# Mutations in a minibinder directed at holo-[acyl-carrier-protein] synthase

The target is holo-[acyl-carrier-protein] synthase from Corynebacterium.

Target sequence: MQHNPASTAGSTPRFYIGVDLVHVPSFSEQLHQVGSRFASGVFSALETRVAKTKPETQRPAHLAGRWAAKEAFIKAWSQALYGRAPIIAPEELDWSEIEIRPDAHGRIQLGLRGRVHRALKECFGPNLPQPQLSISHDGDYAIAQCLLQLPE

Starting minibinder sequence: GRRISLAELREQLRRYAERSGNARFAEYARRAFRKFAAENRAATGRDDLPVELGTQFMDKMIIVQRYYRALQ

All structures and binding outcomes described here are computed predictions rather than measurements.

(1) The mutant Tyr28Arg + Gln56Gly is predicted to bind far worse than the starting design, which remains the parent sequence. In the parent, Tyr28 on binder helix 2 only grazes target Glu91, while Gln56 on helix 3 hydrogen-bonds to the backbone of target Gly35 and lies against Arg37. The mutant cannot be placed reliably. Glycine removes that side chain and tends to loosen helices, a plausible but unisolated cause.

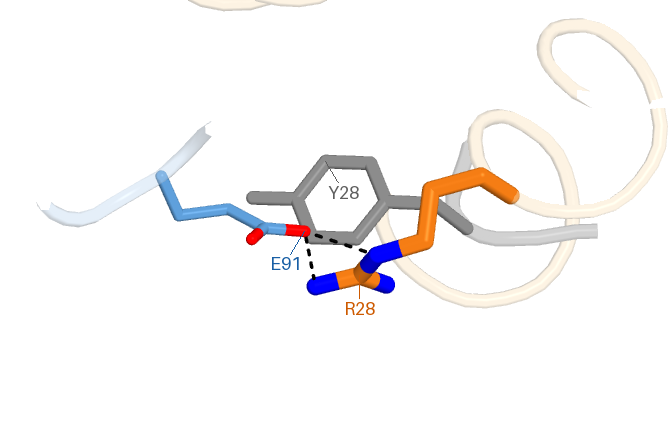
Tyr28Arg near target Glu91, with the old side chain in gray, the new one in orange and the target in blue. Here and below, any dashes link polar atoms that lie close in one sampled model; the discussion ignores those that don't recur across predictions.

(2) Gln56Lys + Val64Gln comes out far behind in the prediction and is discarded. No dependable binding mode emerges. Lysine would bring a positive charge beside target Arg37, and glutamine would put a polar group where Val64, on helix 3, meets the nonpolar ring of target Pro90. Either mismatch could contribute.

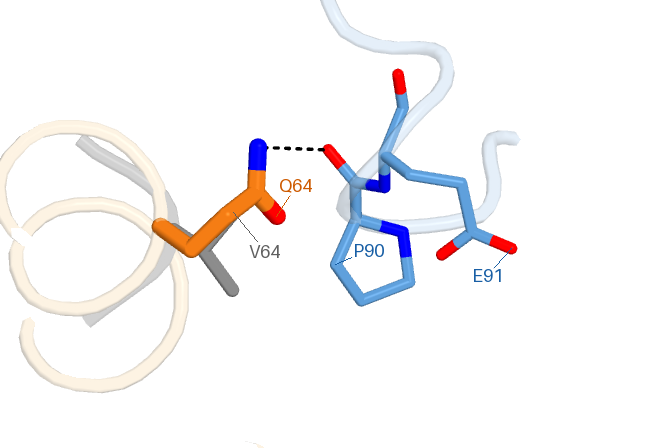
Val64Gln beside target Pro90 and Glu91.

(3) Glu52Asp + Asp59Gln + Arg66Ile, all on helix 3, underperforms severely in silico and is not kept. In the parent, Glu52 rests against target Val34 and Gly35, Asp59 hydrogen-bonds to target Ser36 and the backbone of Arg37 and Phe38, and Arg66 forms salt bridges with target Asp20 and Glu71. The mutant's placement is uncertain, perhaps because it gives up the charges at both 59 and 66.

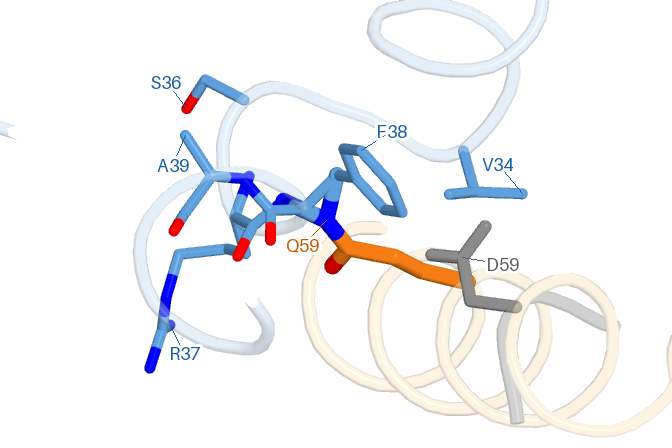
Asp59Gln with target Val34, Ser36, Arg37, Phe38 and Ala39.

(4) Thr55Val + Val64Leu + Tyr68Leu, also on helix 3, comes out level in the prediction, so the parent sequence stands. Val55 lacks the hydroxyl through which threonine bonds to the target's Val34 backbone, but it touches Gln33 and Ser36. Both leucines preserve contact with target Pro90. The hydrogen bond at 55 and the aromatic ring at 68 therefore seem dispensable in this combination.

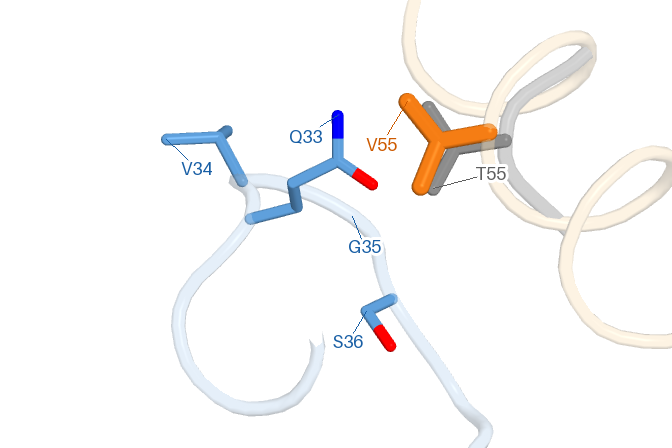
Thr55Val beside target Gln33, Val34, Gly35 and Ser36.

(5) Asp59Tyr + Ile63Leu + Tyr67Phe is expected to be a much weaker binder and is dropped. Tyr59 leans on target Arg37 and Phe38 without aspartate's hydrogen bonds, and binder residues 52, 55 and 56 lose contacts along the same loop. Further along helix 3, Leu63 still meets target Phe38 and Val42, while Phe67 loses the hydrogen bond to the target's Ile88 backbone. The disturbance along the loop suggests that position 59 contributes heavily.

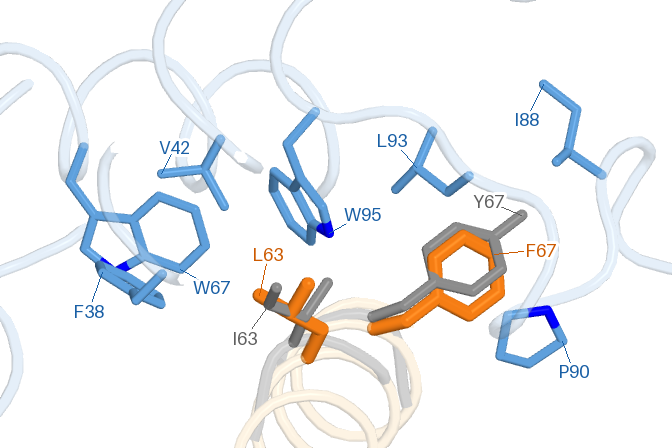
Tyr67Phe and Ile63Leu among target Phe38, Val42, Trp67, Ile88, Pro90, Leu93 and Trp95.

(6) Arg69Met + Leu71Met, at the end of helix 3, outperforms the starting design in silico and becomes the parent sequence. Arg69 forms a salt bridge with target Asp20 but also sits near the positive Lys75, whereas Met69 has no persistent partner. Binder Met71 retains leucine's contact with target Pro86 and adds Ser78. Relief of charge repulsion, the longer reach at 71, or both may outweigh the lost salt bridge.

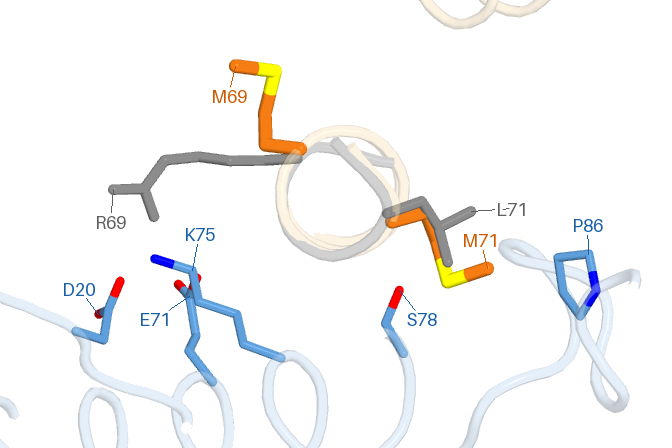
Leu71Met and Arg69Met with target Asp20, Glu71, Lys75, Ser78 and Pro86.

(7) Tyr28Arg + Glu52Asp + Arg66Leu falls far behind the new parent sequence in the prediction and is set aside. The model finds no convincing arrangement of the complex. Leucine cannot replace the salt bridges from Arg66 to target Asp20 and Glu71, a likely cost, although the mutations facing target Glu91 and Val34 may share responsibility.

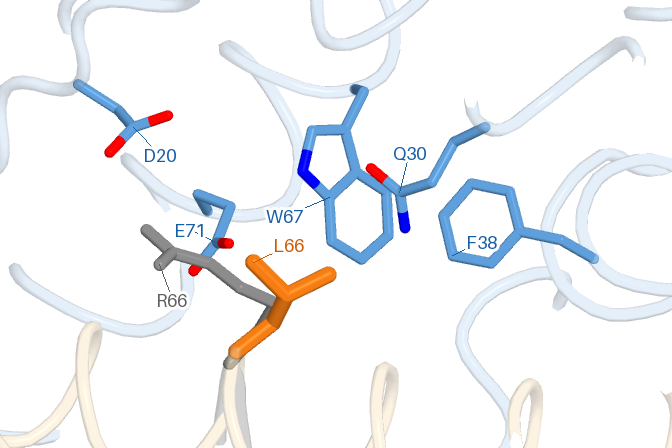
Arg66Leu with target Asp20, Gln30, Phe38, Trp67 and Glu71.

(8) Tyr28Phe + Glu52Asp + Asp59Glu is predicted to bind worse and is not adopted. Phe28 still touches target Glu91, and Glu59 reproduces aspartate's hydrogen bonds. However, the shorter Asp52 no longer reaches target Val34, Thr55 loses packing against Val34 and Ser36, and binder Ile62 parts from target Gln30. The longer glutamate may preserve the bonds at 59 while displacing the helix around them.

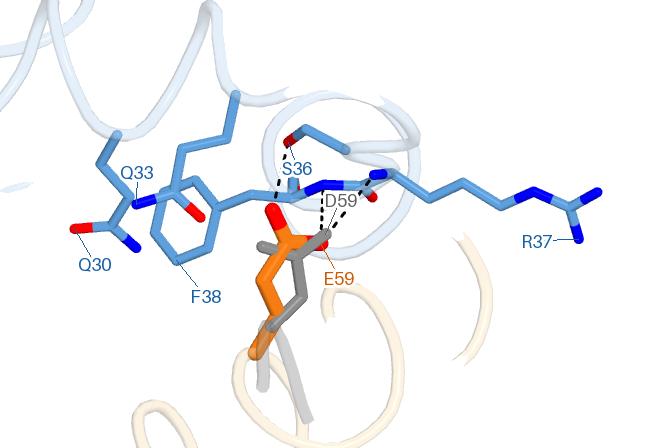
Asp59Glu with target Gln30, Gln33, Ser36, Arg37 and Phe38.

(9) A much weaker binder is expected from Asp59Val + Tyr68Val, and the parent sequence is retained. The complex is too uncertain for its contacts to be read. Valine's side chain cannot accept hydrogen bonds from the target's Ser36 to Phe38 segment. Since position 68 accommodated leucine against target Pro90 in mutant 4, position 59 is the likelier source of the loss.

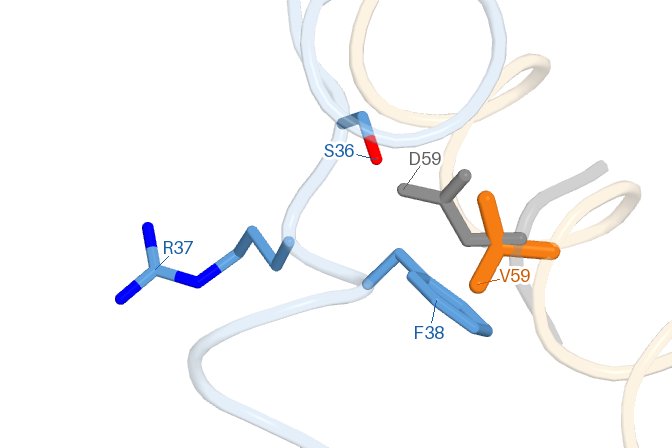
Asp59Val beside target Ser36, Arg37 and Phe38.

(10) Thr55Gln + Asp59Trp + Val64Met underperforms by a wide margin in silico and goes no further. It has no trustworthy placement on the target. Larger side chains replace both Thr55 and Asp59, which fit closely along the target's Gln33 to Phe38 stretch, so crowding may compound the loss of the carboxylate. The effect of methionine beside target Pro90 cannot be separated out.

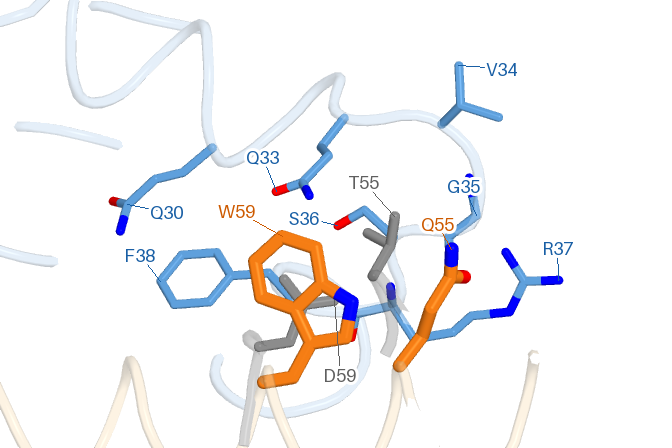
Asp59Trp and Thr55Gln with target Gln30 and the stretch from Gln33 to Phe38.

(11) Ala7Asp + Glu39Ala is predicted to bind about as well as the parent sequence, which stays in place. These positions lie on binder helices 1 and 2, and neither engages the target consistently before or after mutation. Moving a negative charge between them appears to matter little.

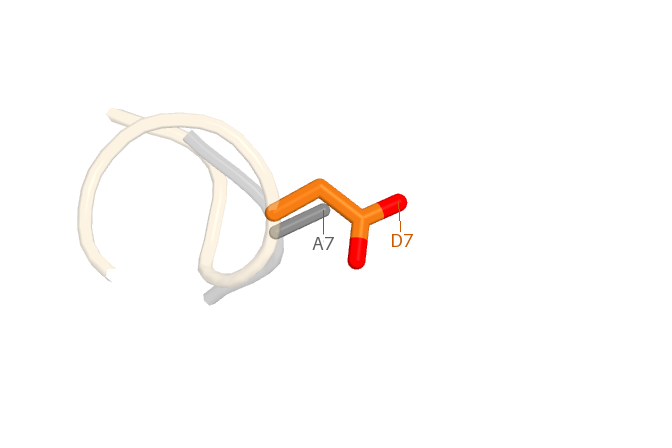
Ala7Asp, with no target residue near enough to be drawn.

(12) Glu52Arg + Val64Leu comes out behind in the prediction and is not carried forward. Leu64 touches target Pro90 and Glu91, as valine does in the parent, while Arg52 keeps target Val34 but loses Gly35. Because Leu64 was tolerated in mutant 4, the charge reversal at 52 is the more probable cause, though that comparison involves a different background.

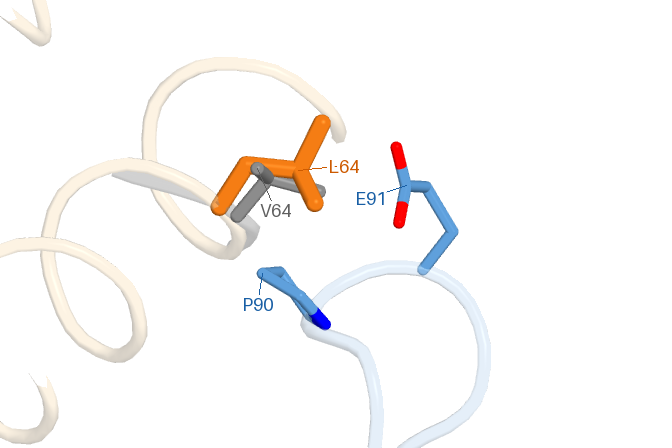
Val64Leu beside target Pro90 and Glu91.

(13) Val51Leu + Ile63Leu + Val64Ile, all on helix 3, is predicted to bind better and becomes the parent sequence. Leu63 keeps isoleucine's contacts with target Phe38, Val42 and Trp95 and also reaches target Trp67, suggesting that its branching better suits this largely aromatic pocket. Ile64 stays against target Pro90 and Glu91. Leu51 loses valine's faint contact with target Val34, and binder Tyr28 eases away from Glu91. No single mutation can be credited.

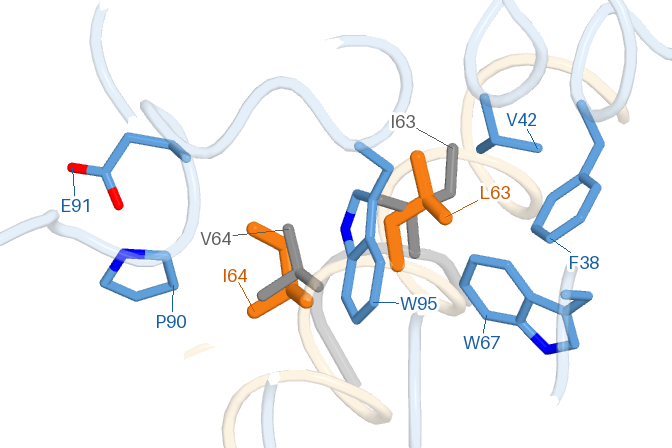
Ile63Leu and Val64Ile with target Phe38, Val42, Trp67, Pro90, Glu91 and Trp95.

(14) Gln56Thr + Arg66Val + Gln72Met is expected to be far weaker than this parent and is rejected. The binder shifts on the target. Thr56 only brushes target Gly35 and Arg37, without glutamine's hydrogen bond, and Val66 touches target Trp67, Glu71 and Trp95 but forms no salt bridge. The binder's terminal residue 72 has no lasting contact in either form. Nonpolar packing apparently fails to compensate for the polar interactions lost at 56 and 66.

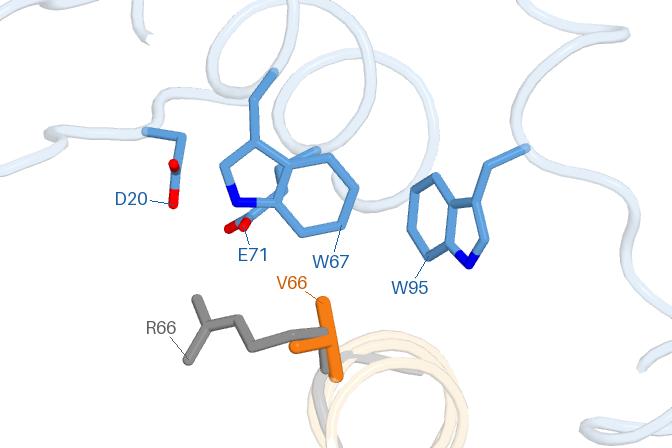
Arg66Val with target Asp20, Trp67, Glu71 and Trp95.

(15) Gln56Leu + Tyr67Trp + Ala70Phe underperforms in silico, leaving the parent sequence unchanged. Leu56 retains contact with target Arg37 but cannot hydrogen-bond to Gly35. Binder Trp67 preserves the bond to the target's Ile88 backbone, and Phe70, late in helix 3, extends from target Ile74 to Glu71 and Lys75. Binder Tyr28 gains a hydrogen bond to target Glu91, yet residues 52 and 55 lose packing against Val34. Added bulk at one end of the helix may unseat the other.

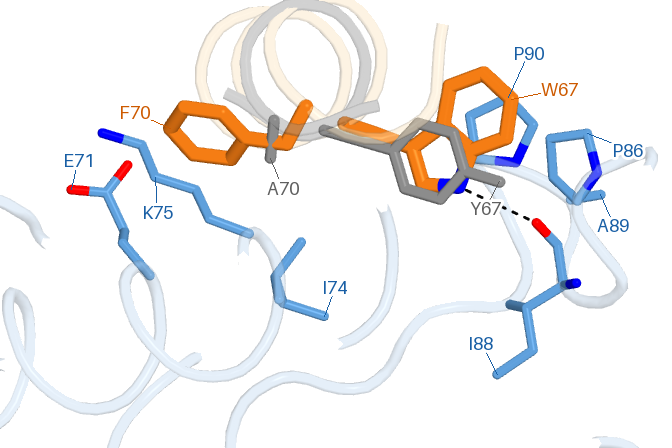
Tyr67Trp and Ala70Phe with target Glu71, Ile74, Lys75, Pro86, Ile88, Ala89 and Pro90.

(16) Leu63Ile + Met71Leu, which restores two starting residues, is predicted to bind worse and is discarded. Ile63 loses target Trp67, and Leu71 touches target Pro86 instead of Ser78. Binder Tyr28 and Tyr67 regain target Glu91 and Ile74, respectively, while Thr55 loses packing against Val34. The result supports Leu63 and Met71 as a pair without showing which matters more.

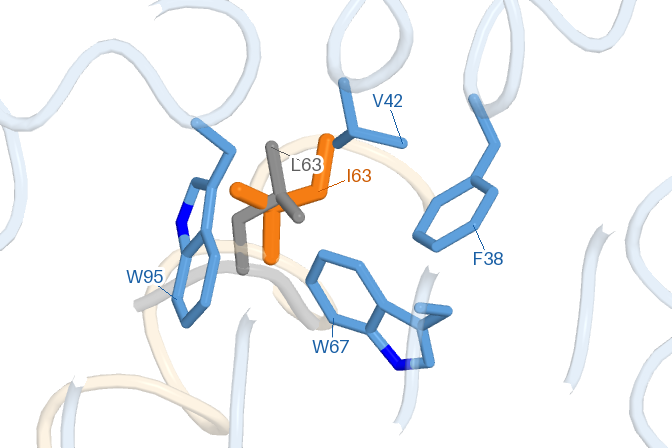
Leu63Ile among target Phe38, Val42, Trp67 and Trp95.

(17) Ile64Lys + Tyr67Phe is expected to be a weaker binder, and the parent sequence is kept. Lys64 lies against target Pro90 and Glu91 without forming a salt bridge. Phe67 maintains packing from target Ile88 to Pro90 and against Leu93, but lacks the hydroxyl that bonds to the Ile88 backbone. The cost may lie in that missing bond or in a charge placed beside proline.

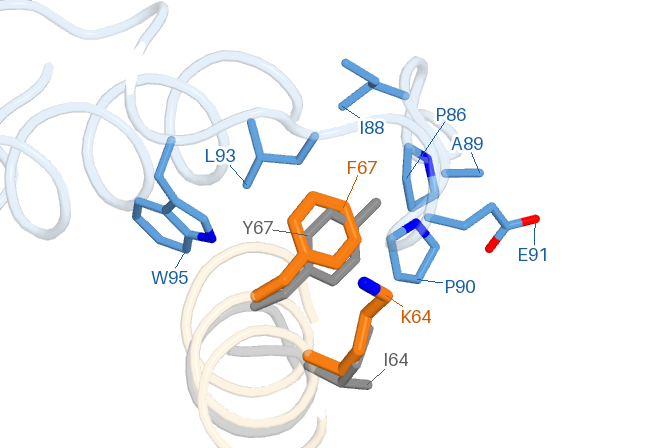
Tyr67Phe and Ile64Lys with target Pro86, Ile88, Ala89, Pro90, Glu91, Leu93 and Trp95.

(18) Ile62Thr + Tyr67Val performs on a par with the parent sequence in silico and does not replace it. Thr62, midway along helix 3, only skims target Gln30 and Phe38. Val67 gives up the Ile88 hydrogen bond and meets target Pro90, Leu93 and Trp95. Binder Leu63 gains contact with target Gly41 and a backbone hydrogen bond to Trp95, while residues 52 and 55 release Val34. These gains may offset the losses, so tyrosine's hydrogen bond appears not to be essential.

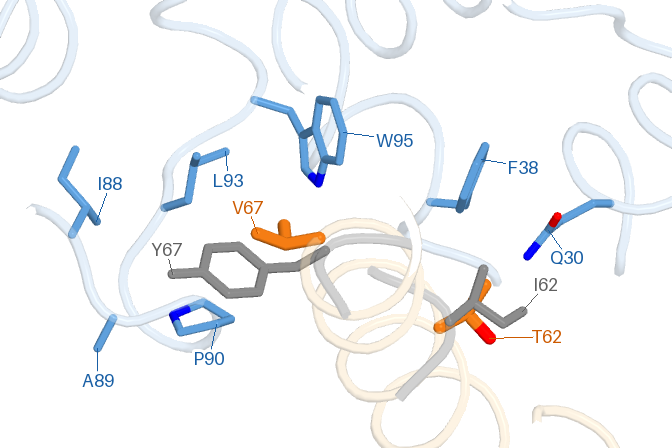
Tyr67Val and Ile62Thr with target Gln30, Phe38, Ile88, Ala89, Pro90, Leu93 and Trp95.

(19) Tyr28Arg + Tyr67Phe + Ala70Leu comes out behind in the prediction and is not retained. Arg28 gains a salt bridge to target Glu91, but Phe67 again lacks the Ile88 hydrogen bond. Leu70 spreads onto target Glu71 and Lys75 and loses the backbone hydrogen bond to Ser78. Binder Arg66 also loses its packing against Glu71, which suggests that a larger residue at 70 intrudes on it.

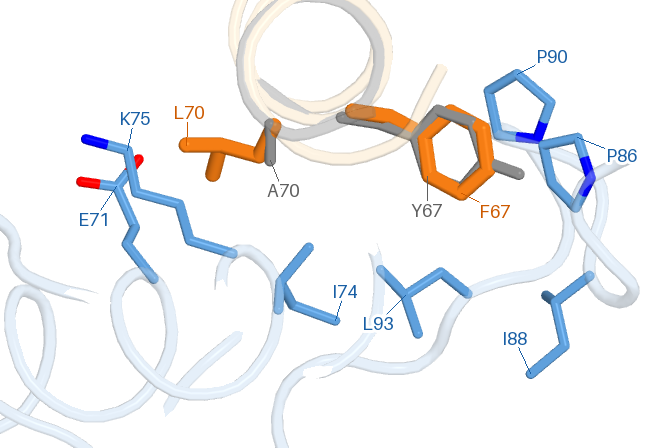
Tyr67Phe and Ala70Leu with target Glu71, Ile74, Lys75, Pro86, Ile88, Pro90 and Leu93.

The best design overall is mutant 13, which carries Val51Leu + Ile63Leu + Val64Ile + Arg69Met + Leu71Met. It is predicted to bind better than the starting design, and its interface is modelled with confidence.

Final minibinder sequence: GRRISLAELREQLRRYAERSGNARFAEYARRAFRKFAAENRAATGRDDLPLELGTQFMDKMILIQRYYMAMQ

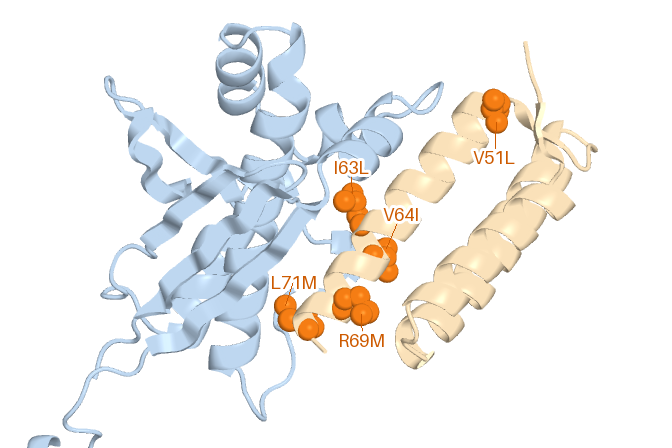
The final complex, with the target in pale blue, the binder in pale orange and the side chains that differ from the start as orange spheres.

The predictions favor a binder that presents helix 3, with polar anchors flanking a hydrophobic contact. Asp59 supplies a short carboxylate to the target's Ser36 to Phe38 segment, Gln56 bonds to the target's Gly35 backbone, and Arg66 pairs with target Asp20 and Glu71. Every mutant altering one of these positions falls behind, as does every mutant replacing Glu52, although always alongside other mutations.

At binder position 63, the models favor leucine against target Phe38, Val42, Trp67 and Trp95, with a branched nonpolar residue such as isoleucine at 64 against Pro90. Tyrosine suits the target's Ile88 to Leu93 loop at position 67, though valine is tolerated together with Thr62. Near the helix end, they favor a small alanine at 70 and methionines at 69 and 71, while positions 55 and 68 allow some latitude. The predictions argue against removing or enlarging the acid at 59, nonpolar residues at 66, bulk at 70 and, more tentatively, polar residues at 64 or a positive charge at 69 beside target Lys75.